# Designing a minibinder against LAIR-1

The target was leukocyte-associated immunoglobulin-like receptor 1 (LAIR-1) from Caniformia.

Target sequence: SGLSLTRSSLSALCLGGGLHAQQGVLPSPSIWAQPSSEIPRGQPVTIVCQGPAGAETFRLEKEGSALHKDVRNPQHETQARFPIPAVGEDTARRYRCLYNKDGTWSDRSKELQLVVTAGPPHPHTEDSSSHIPTVCGAHG

Starting binder, the first reference: QEEYKDKIYIDYEDDRLSYRDDDDIEYSFSLLNPNFEKEVYDEFKNYKDGEIIISIMEKLYDEYKKRQ

Co-folded model of the target and the binder:
């Protein structure tokens, strides 16, 4: 091998190790529900997806569904909001979001599980006065 | 109905039905999904003008199936 390959092409392997630490992977967005991930049946909730400045489109995915929702972000905000007007059995699912920046999709967020709770309690609670109050530091 | 004809469309290349609402949220459903009708109903049953949107989407779904 007349060249012995002392050229910089072999040193690229050495640089590769350092470059792996900065691959420029788009970080996963954050996901949460407002006002809560536990919502009484029939009440509204908004799923919020938060990514970096420069995210151009946010996408919400629902577990077990071929539906996705996209929100374009021309104002360069860091949050996208996905309102759900009334929570029920069909919305009590796991959700993930991701965003597109410069033509590249990020990794997906963690899962957000929406939980549907019962409506307001019945007025049958008027019998609770017979509770034995041995420890009264908590609420009833 | 004519207001929605420009907002709801089929992408035959990707087999998807799309709807973009007035808030710039784009809903995208797979036309290959055996649960298509249930998912469309579930999404829009509580939506403003949901009955109209569902009706148009089901009509377009029928058109897609005729071309198969």
């Amino acid at each position: 091998s007349g060249l012995s390959l002392t050229r910089s092409s072999l040193s690229a392997l050495c640089l590769g190790g350092g470059l792996h630490a900065q691959q420029g992977v788009l970080p996963s967005p954050s996901i949460w529900a407002q006002p809560s991930s536990e919502i009484p049946r029939g009440q509204p909730v908004t799923i919020v997806c938060q990514g970096p400045a420069g995210a151009e489109t946010f996408r919400l995915e629902k577990e077990g569904s071929a539906l996705h929702k996209d929100v374009r972000n021309p104002q360069h905000e860091t949050q996208a909001r996905f309102p759900i007007p009334a929570v029920g059995e069909d919305t009590a699912r796991r959700y993930r979001c991701l965003y597109n920046k410069d033509g590249t999709w990020s990794d997906r967020s963690k899962e957000l599980q929406l939980v549907v709770t019962a409506g307001p309690p019945h007025p049958h609670t008027e019998d609770s006065s017979s509770h034995i109050p041995t420890v009264c530091g908590a609420h009833g | 109905q004519e207001e929605y004809k420009d907002k709801i469309y089929i992408d035959y290349e990707d087999d998807r039905l799309s709807y973009r609402d007035d808030d710039d949220i784009e809903y995208s459903f797979s036309l290959l999904n055996p649960n298509f009708e249930k998912e469309v109903y579930d999404e829009f049953k509580n939506y403003k003008d949901g009955e109209i949107i569902i009706s148009i989407m089901e009509k377009l779904y029928d058109e897609y199936k005729k071309r198969q």

All structures and binding outcomes here were computed, and none was measured experimentally.

## The paired strands and their flanks

The first variant combined S28W and D42Q. Ser28, in the binder's third strand, lay against target His68 and paired with its backbone; Asp42, in the second helix, sat against the like-charged target Asp90. A large predicted loss followed, with no reliable binding position. Tryptophan may have crowded the paired strands, although Gln42 could have contributed.

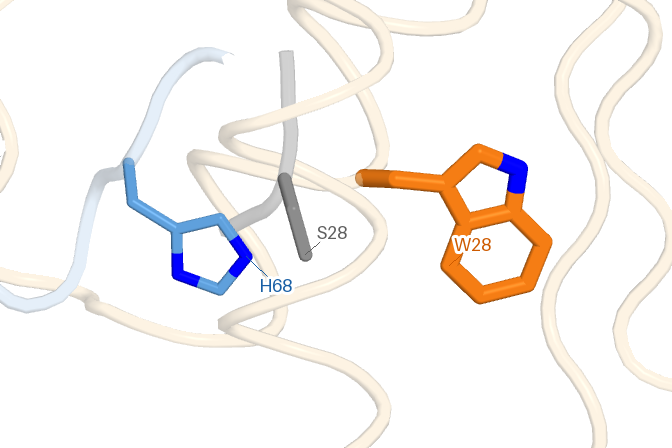
S28W near target His68, overlaid on the reference pose, with the old side chain gray, the new one orange and target residues blue. Here and below, any dashes link polar atoms that lie close in one sampled model; the text counts only contacts that most of the models share.

Next came R16K and D24A. Binder Arg16 hydrogen-bonded to the backbone of target Ala66, and binder Asp24 formed a salt bridge with target Arg72. Predicted binding was essentially unchanged, so the reference stayed. Both interactions disappeared, suggesting that neither was essential, though reduced like-charge crowding at target Asp70 and Arg72 may have compensated.

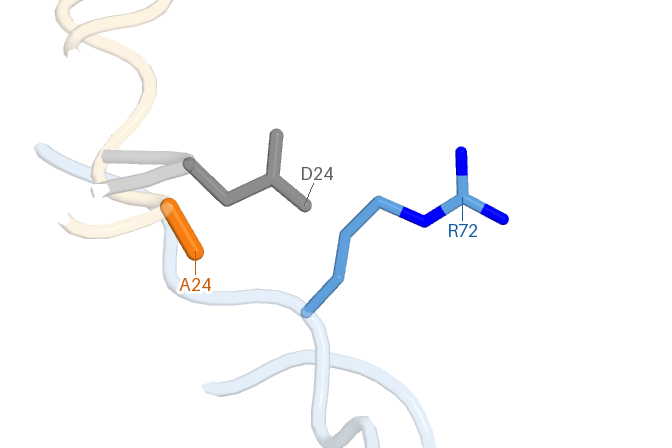
D24A beside target Arg72.

E26M and E43D changed both strand and helix. Binder Glu26 paired with the backbone of target Asp70 despite their shared charge; binder Glu43 rested against target Leu67 and formed a salt bridge with Lys69. The variant was predicted to bind far worse and could not be placed with confidence. Aspartate kept the charge but may have been too short for Glu43's contacts.

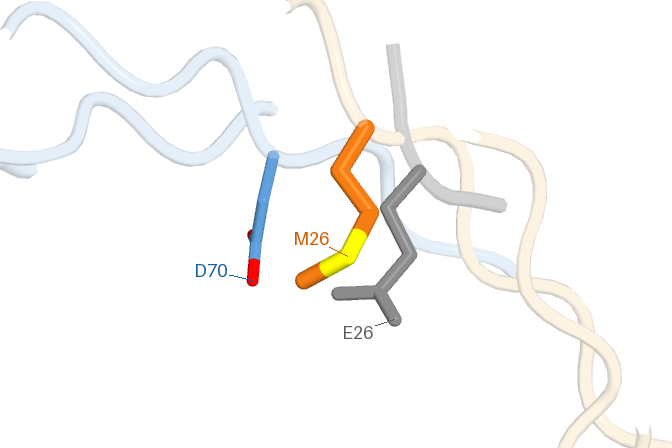
E26M beside target Asp70.

S30T, E39F and E43R were tested together. Binder Ser30 grazed target Ala66, Glu39 hydrogen-bonded to target Ser65 and the Ala66 backbone, and Glu43 bridged to target Lys69. The combination severely impaired predicted binding, leaving the complex uncertain. Phenylalanine could not supply Glu39's hydrogen bonds, and arginine would bring positive charge toward Lys69; either might have been responsible.

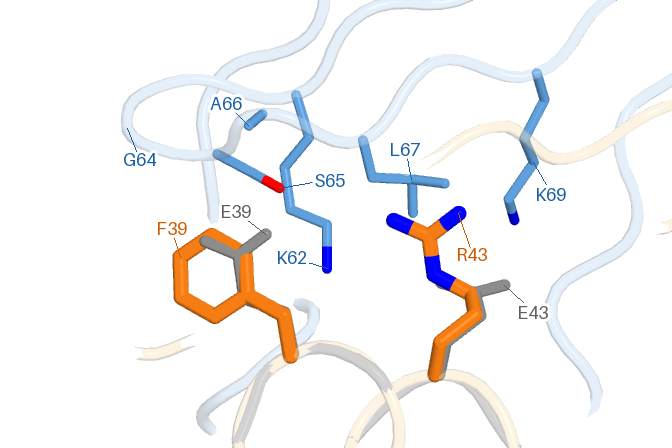
E43R and E39F overlaid on the reference pose, near target Ser65, Ala66, Leu67 and Lys69.

S28F and E39I put hydrophobic side chains where the binder had met target His68 and the Ser65–Ala66 loop. This variant underperformed badly in silico and had no dependable docking arrangement. Added bulk at 28 and lost hydrogen bonds at 39 were both plausible causes.

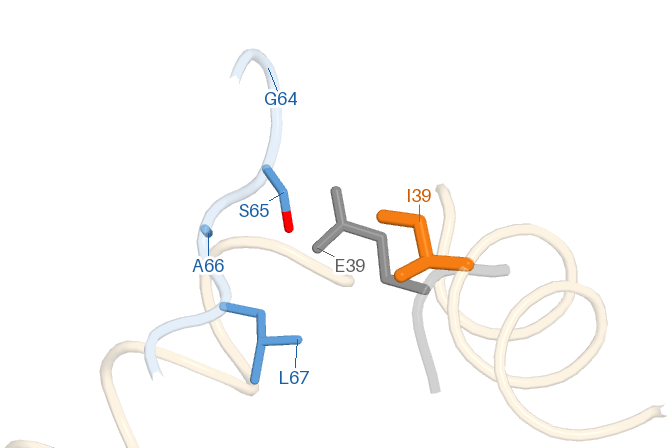
E39I overlaid on the reference pose, beside target Gly64 through Leu67.

E26K and E43M reversed the binder's charge opposite target Asp70 and removed its acidic partner for target Lys69. Binding was predicted to be much weaker, and no convincing complex emerged. Methionine could not form the salt bridge, a possible explanation, but the replacements were not tested separately.

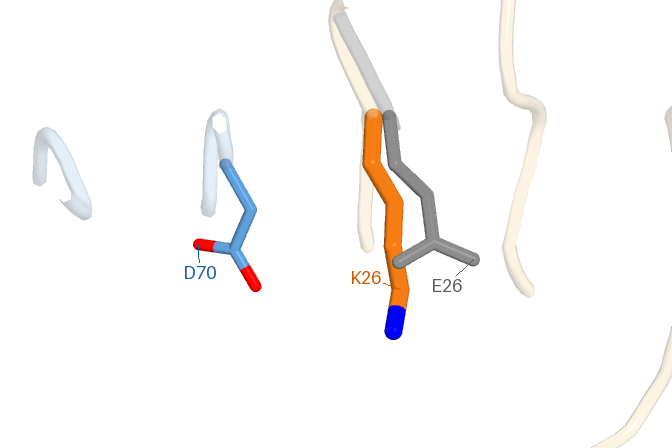
E26K beside target Asp70.

E26K was then paired with S28L, altering the binder residues that paired with target Asp70 and His68. The predicted loss was again large, with the binder's position unresolved. Every enlargement of Ser28 so far had accompanied such a loss, hinting at limited room there.

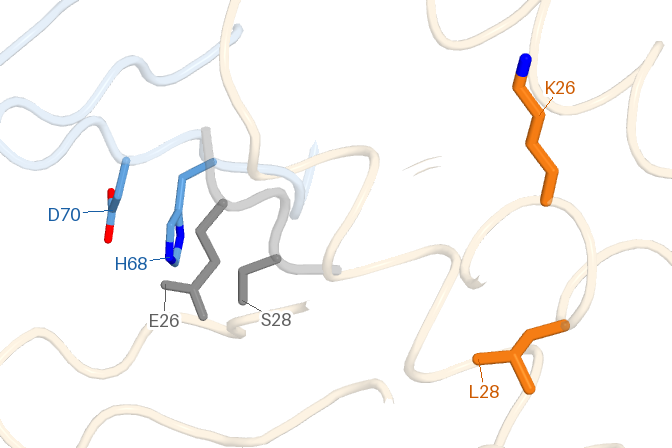
E26K and S28L overlaid on the reference pose, with target His68 and Asp70.

I25T, E26I and Y27P rewrote a stretch of the binder's third strand. Ile25 had contacted target Lys69 and Val71, Glu26 had paired with Asp70, and Tyr27 had covered Leu67 and Lys69. The variant was predicted to bind far more weakly. Ile26 kept the backbone pairing and reached Arg72, but Thr25 lost Val71 and Pro27 lost Leu67. Reduced hydrophobic coverage probably mattered, and proline generally suits strands poorly.

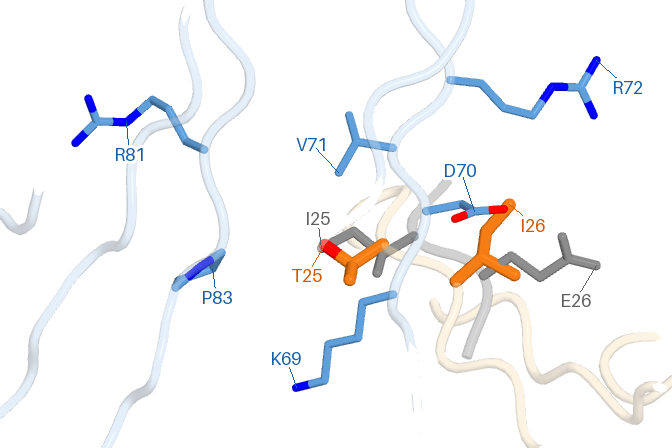
I25T and E26I near target Lys69, Asp70, Val71 and Arg72.

R20F and Y27N replaced binder Arg20, which lay against the like-charged target Arg72, and Tyr27, which covered target Leu67 and Lys69. Predicted binding fell sharply, and no trustworthy pose remained. As with proline, losing the aromatic ring at 27 was a likely contributor.

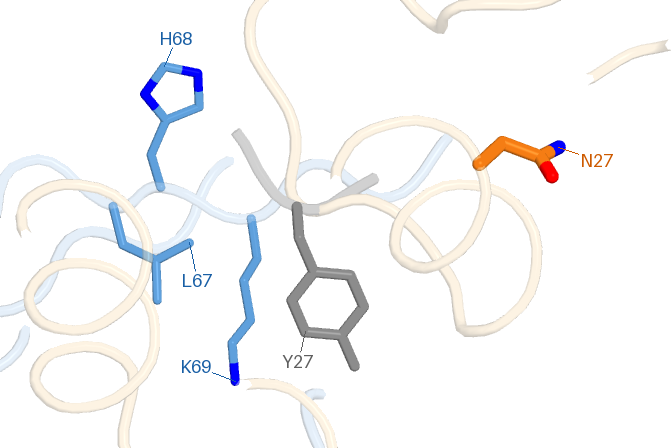
Y27N overlaid on the reference pose, near target Leu67, His68 and Lys69.

## The rim of the interface and the third strand

K5R and D23Q changed residues in the binder's first helix and a loop, neither in steady contact with the target. The variant outperformed the reference in silico and replaced it. Arg5 still made no consistent contact, Gln23 only brushed target Pro83, and binder Asp24 lost its salt bridge to target Arg72. These contacts did not explain the gain.

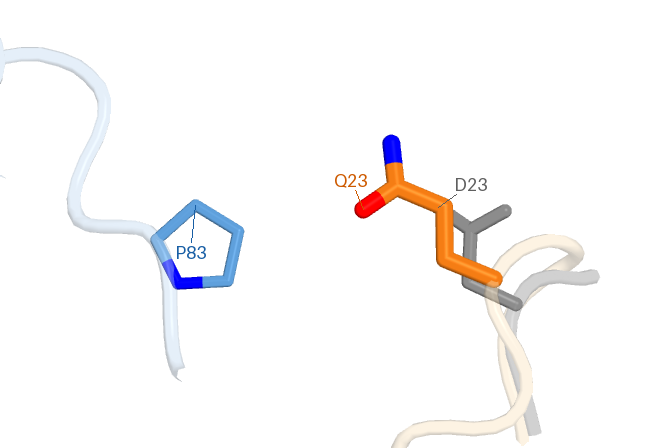
D23Q near target Pro83.

Q23L, I25E and Y47V followed. Binder Gln23 and Tyr47 skimmed target Pro83 and Pro85, respectively, while Ile25 now nestled against Lys69, Val71 and Pro83. The result was a large predicted loss, without a well-defined complex. Placing a charge on this largely nonpolar patch was the likeliest cause, consistent with the earlier variant containing polar Thr25.

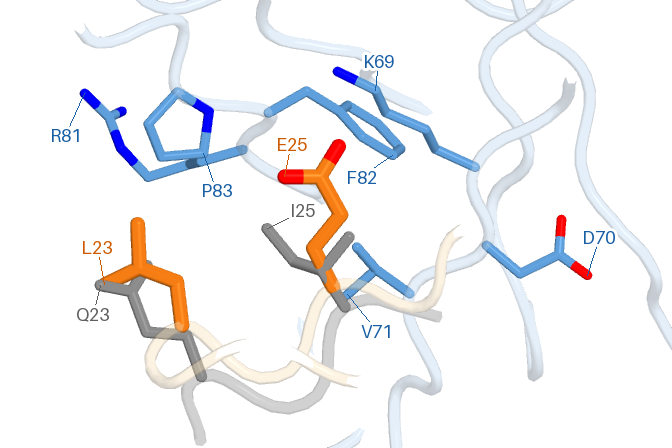
I25E and Q23L near target Lys69, Val71 and Pro83.

E26K returned, this time with S30L. Binder Glu26 still faced target Asp70, and Ser30 made only glancing contact with target Ala66. The pair was predicted to improve binding, and this variant became the reference. Lys26 kept the backbone pairing without the like-charge conflict, though it formed no salt bridge. Leu30 settled against Ala66, and the Asp24 bridge to target Arg72 returned. Either replacement could have helped, and the earlier E26K losses now seemed more attributable to E43M and S28L.

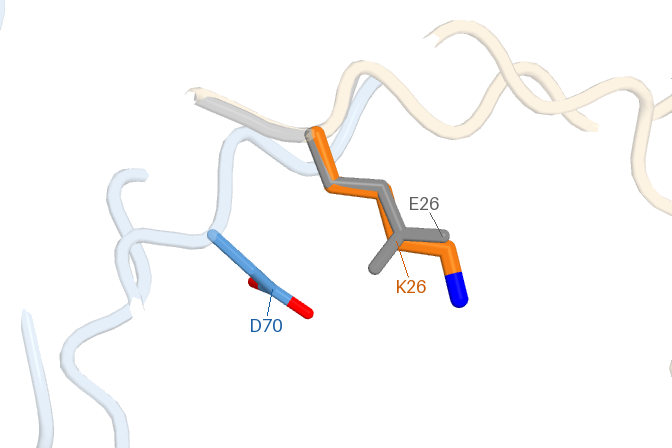
E26K opposite target Asp70.

## Around target Arg72 and the Ser65–Lys69 segment

R20H and E39D altered the binder's contact with target Arg72 and shortened its hydrogen-bonding partner for target Ser65 and Ala66. The variant was predicted to bind worse. His20 had no stable contact, Asp39 lost the hydrogen bonds, and the Asp24 salt bridge vanished, although Leu30 gained backbone pairing with Ala66. Position 39 apparently needed glutamate's reach as well as its charge.

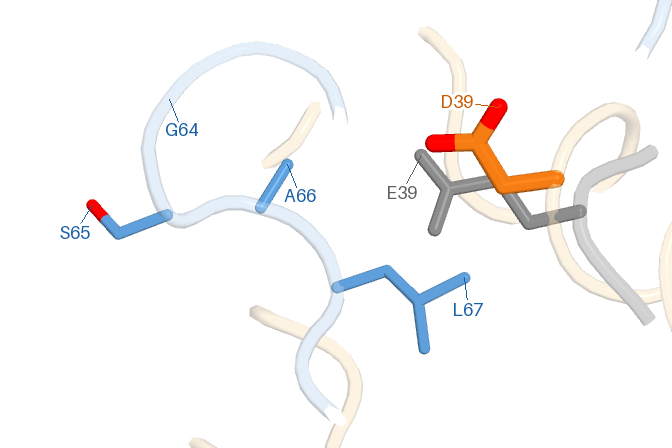
E39D beside target Gly64 through Leu67.

R20N, D24G and K59E came next. Binder Arg20 lay against target Arg72, Asp24 bridged to that same arginine, and Lys59, in the third helix, had no regular target contact. The variant was predicted to bind more tightly and became the reference. Asn20 and Glu59 made no lasting contact, while Gly24 only skirted target Asp70, Val71 and Arg72. Relieving the repulsion between arginines may have helped, but earlier variants had removed Arg20 without a net gain, so the cause remained uncertain.

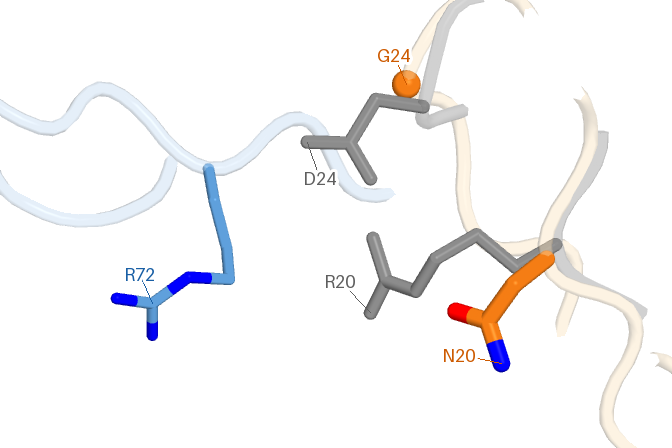
D24G and R20N near target Arg72.

S28F and E43W introduced aromatic rings where binder Ser28 paired with target His68 and Glu43 engaged target Leu67 and Lys69. The variant did far worse in silico, yielding no credible binding geometry. Crowding and loss of the salt bridge were both reasonable explanations.

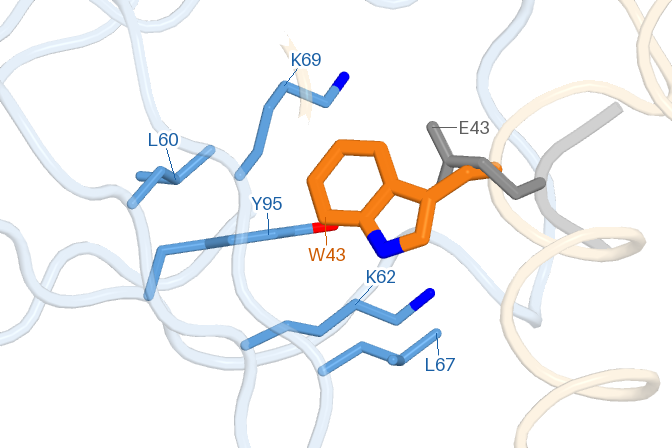
E43W among target Leu60, Lys62, Leu67, Lys69 and Tyr95.

F29R and E43L changed binder residues that both lay against target Leu67, Glu43 also bridging to Lys69. They were predicted to impair binding greatly, and the binder's placement became uncertain. Arginine was probably a poor partner for the nonpolar Leu67, and leucine could not replace the salt bridge.

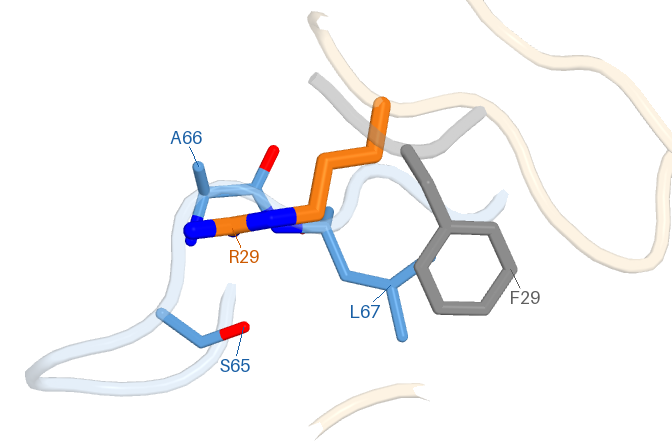
F29R overlaid on the reference pose, near target Ser65, Ala66 and Leu67.

D14T, L30A and L32K changed binder Leu30, which rested against target Ala66, and loop residues with no persistent target contact. A predicted loss followed, so the reference stood. Ala30 scarcely reached Ala66, and Thr14 and Lys32 stayed out of regular contact, though binder Ser28 regained close contact with target His68. This suggested a role for leucine's bulk at 30 without isolating it.

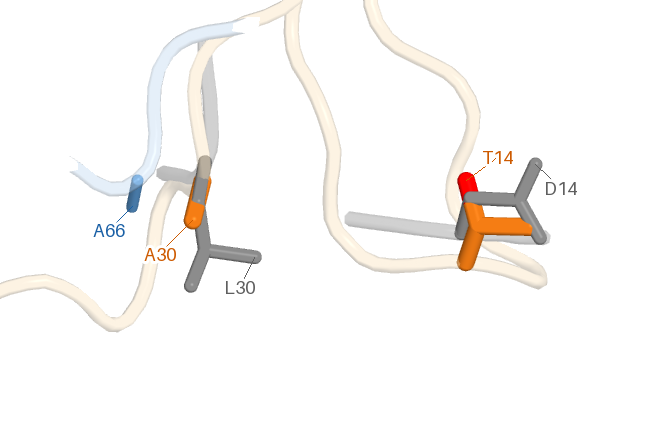
L30A and D14T, shown with target Ala66.

## The interface as a whole

The best design carried K5R, R20N, D23Q, D24G, E26K, S30L and K59E. It was predicted to bind far better than the starting binder, with a confidently modelled interface.

Final sequence: QEEYRDKIYIDYEDDRLSYNDDQGIKYSFLLLNPNFEKEVYDEFKNYKDGEIIISIMEELYDEYKKRQ

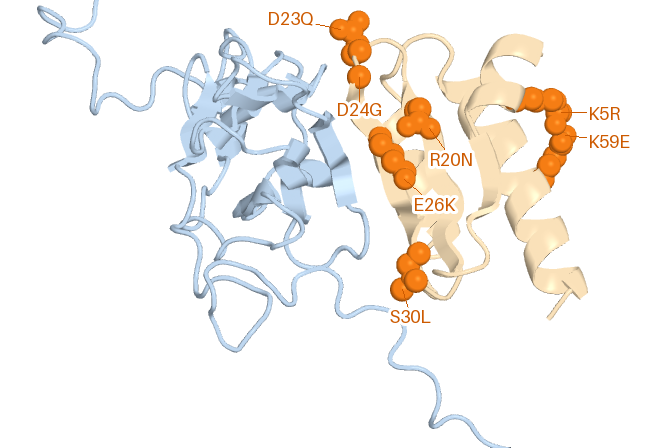
The final complex, with the target pale blue, the binder pale orange and side chains that differ from the start as orange spheres.

Because replacements always came in groups, the preferences at individual positions remained inferences. The predictions favored a binder strand paired through positions 26 and 28 with the backbone of target Asp70 and His68. Along it, they favored hydrophobic Ile25 against target Lys69 and Pro83, aromatic Tyr27 and Phe29 over Leu67, and a small serine at 28. Lysine at 26 and leucine at 30, beside target Ala66, were favorable together.

From the binder's second helix, the predictions favored full-length glutamates: Glu39 for target Ser65 and Ala66, and Glu43 for Leu67 and Lys69. The salt bridge from binder Lys45 to target Asp90 persisted but was never tested, while the bridge to target Arg72 appeared dispensable. The predictions argued against bulk at 28, polar or charged replacements at 25, 27 and 29, proline within the strand, and shortening either glutamate or removing its negative charge.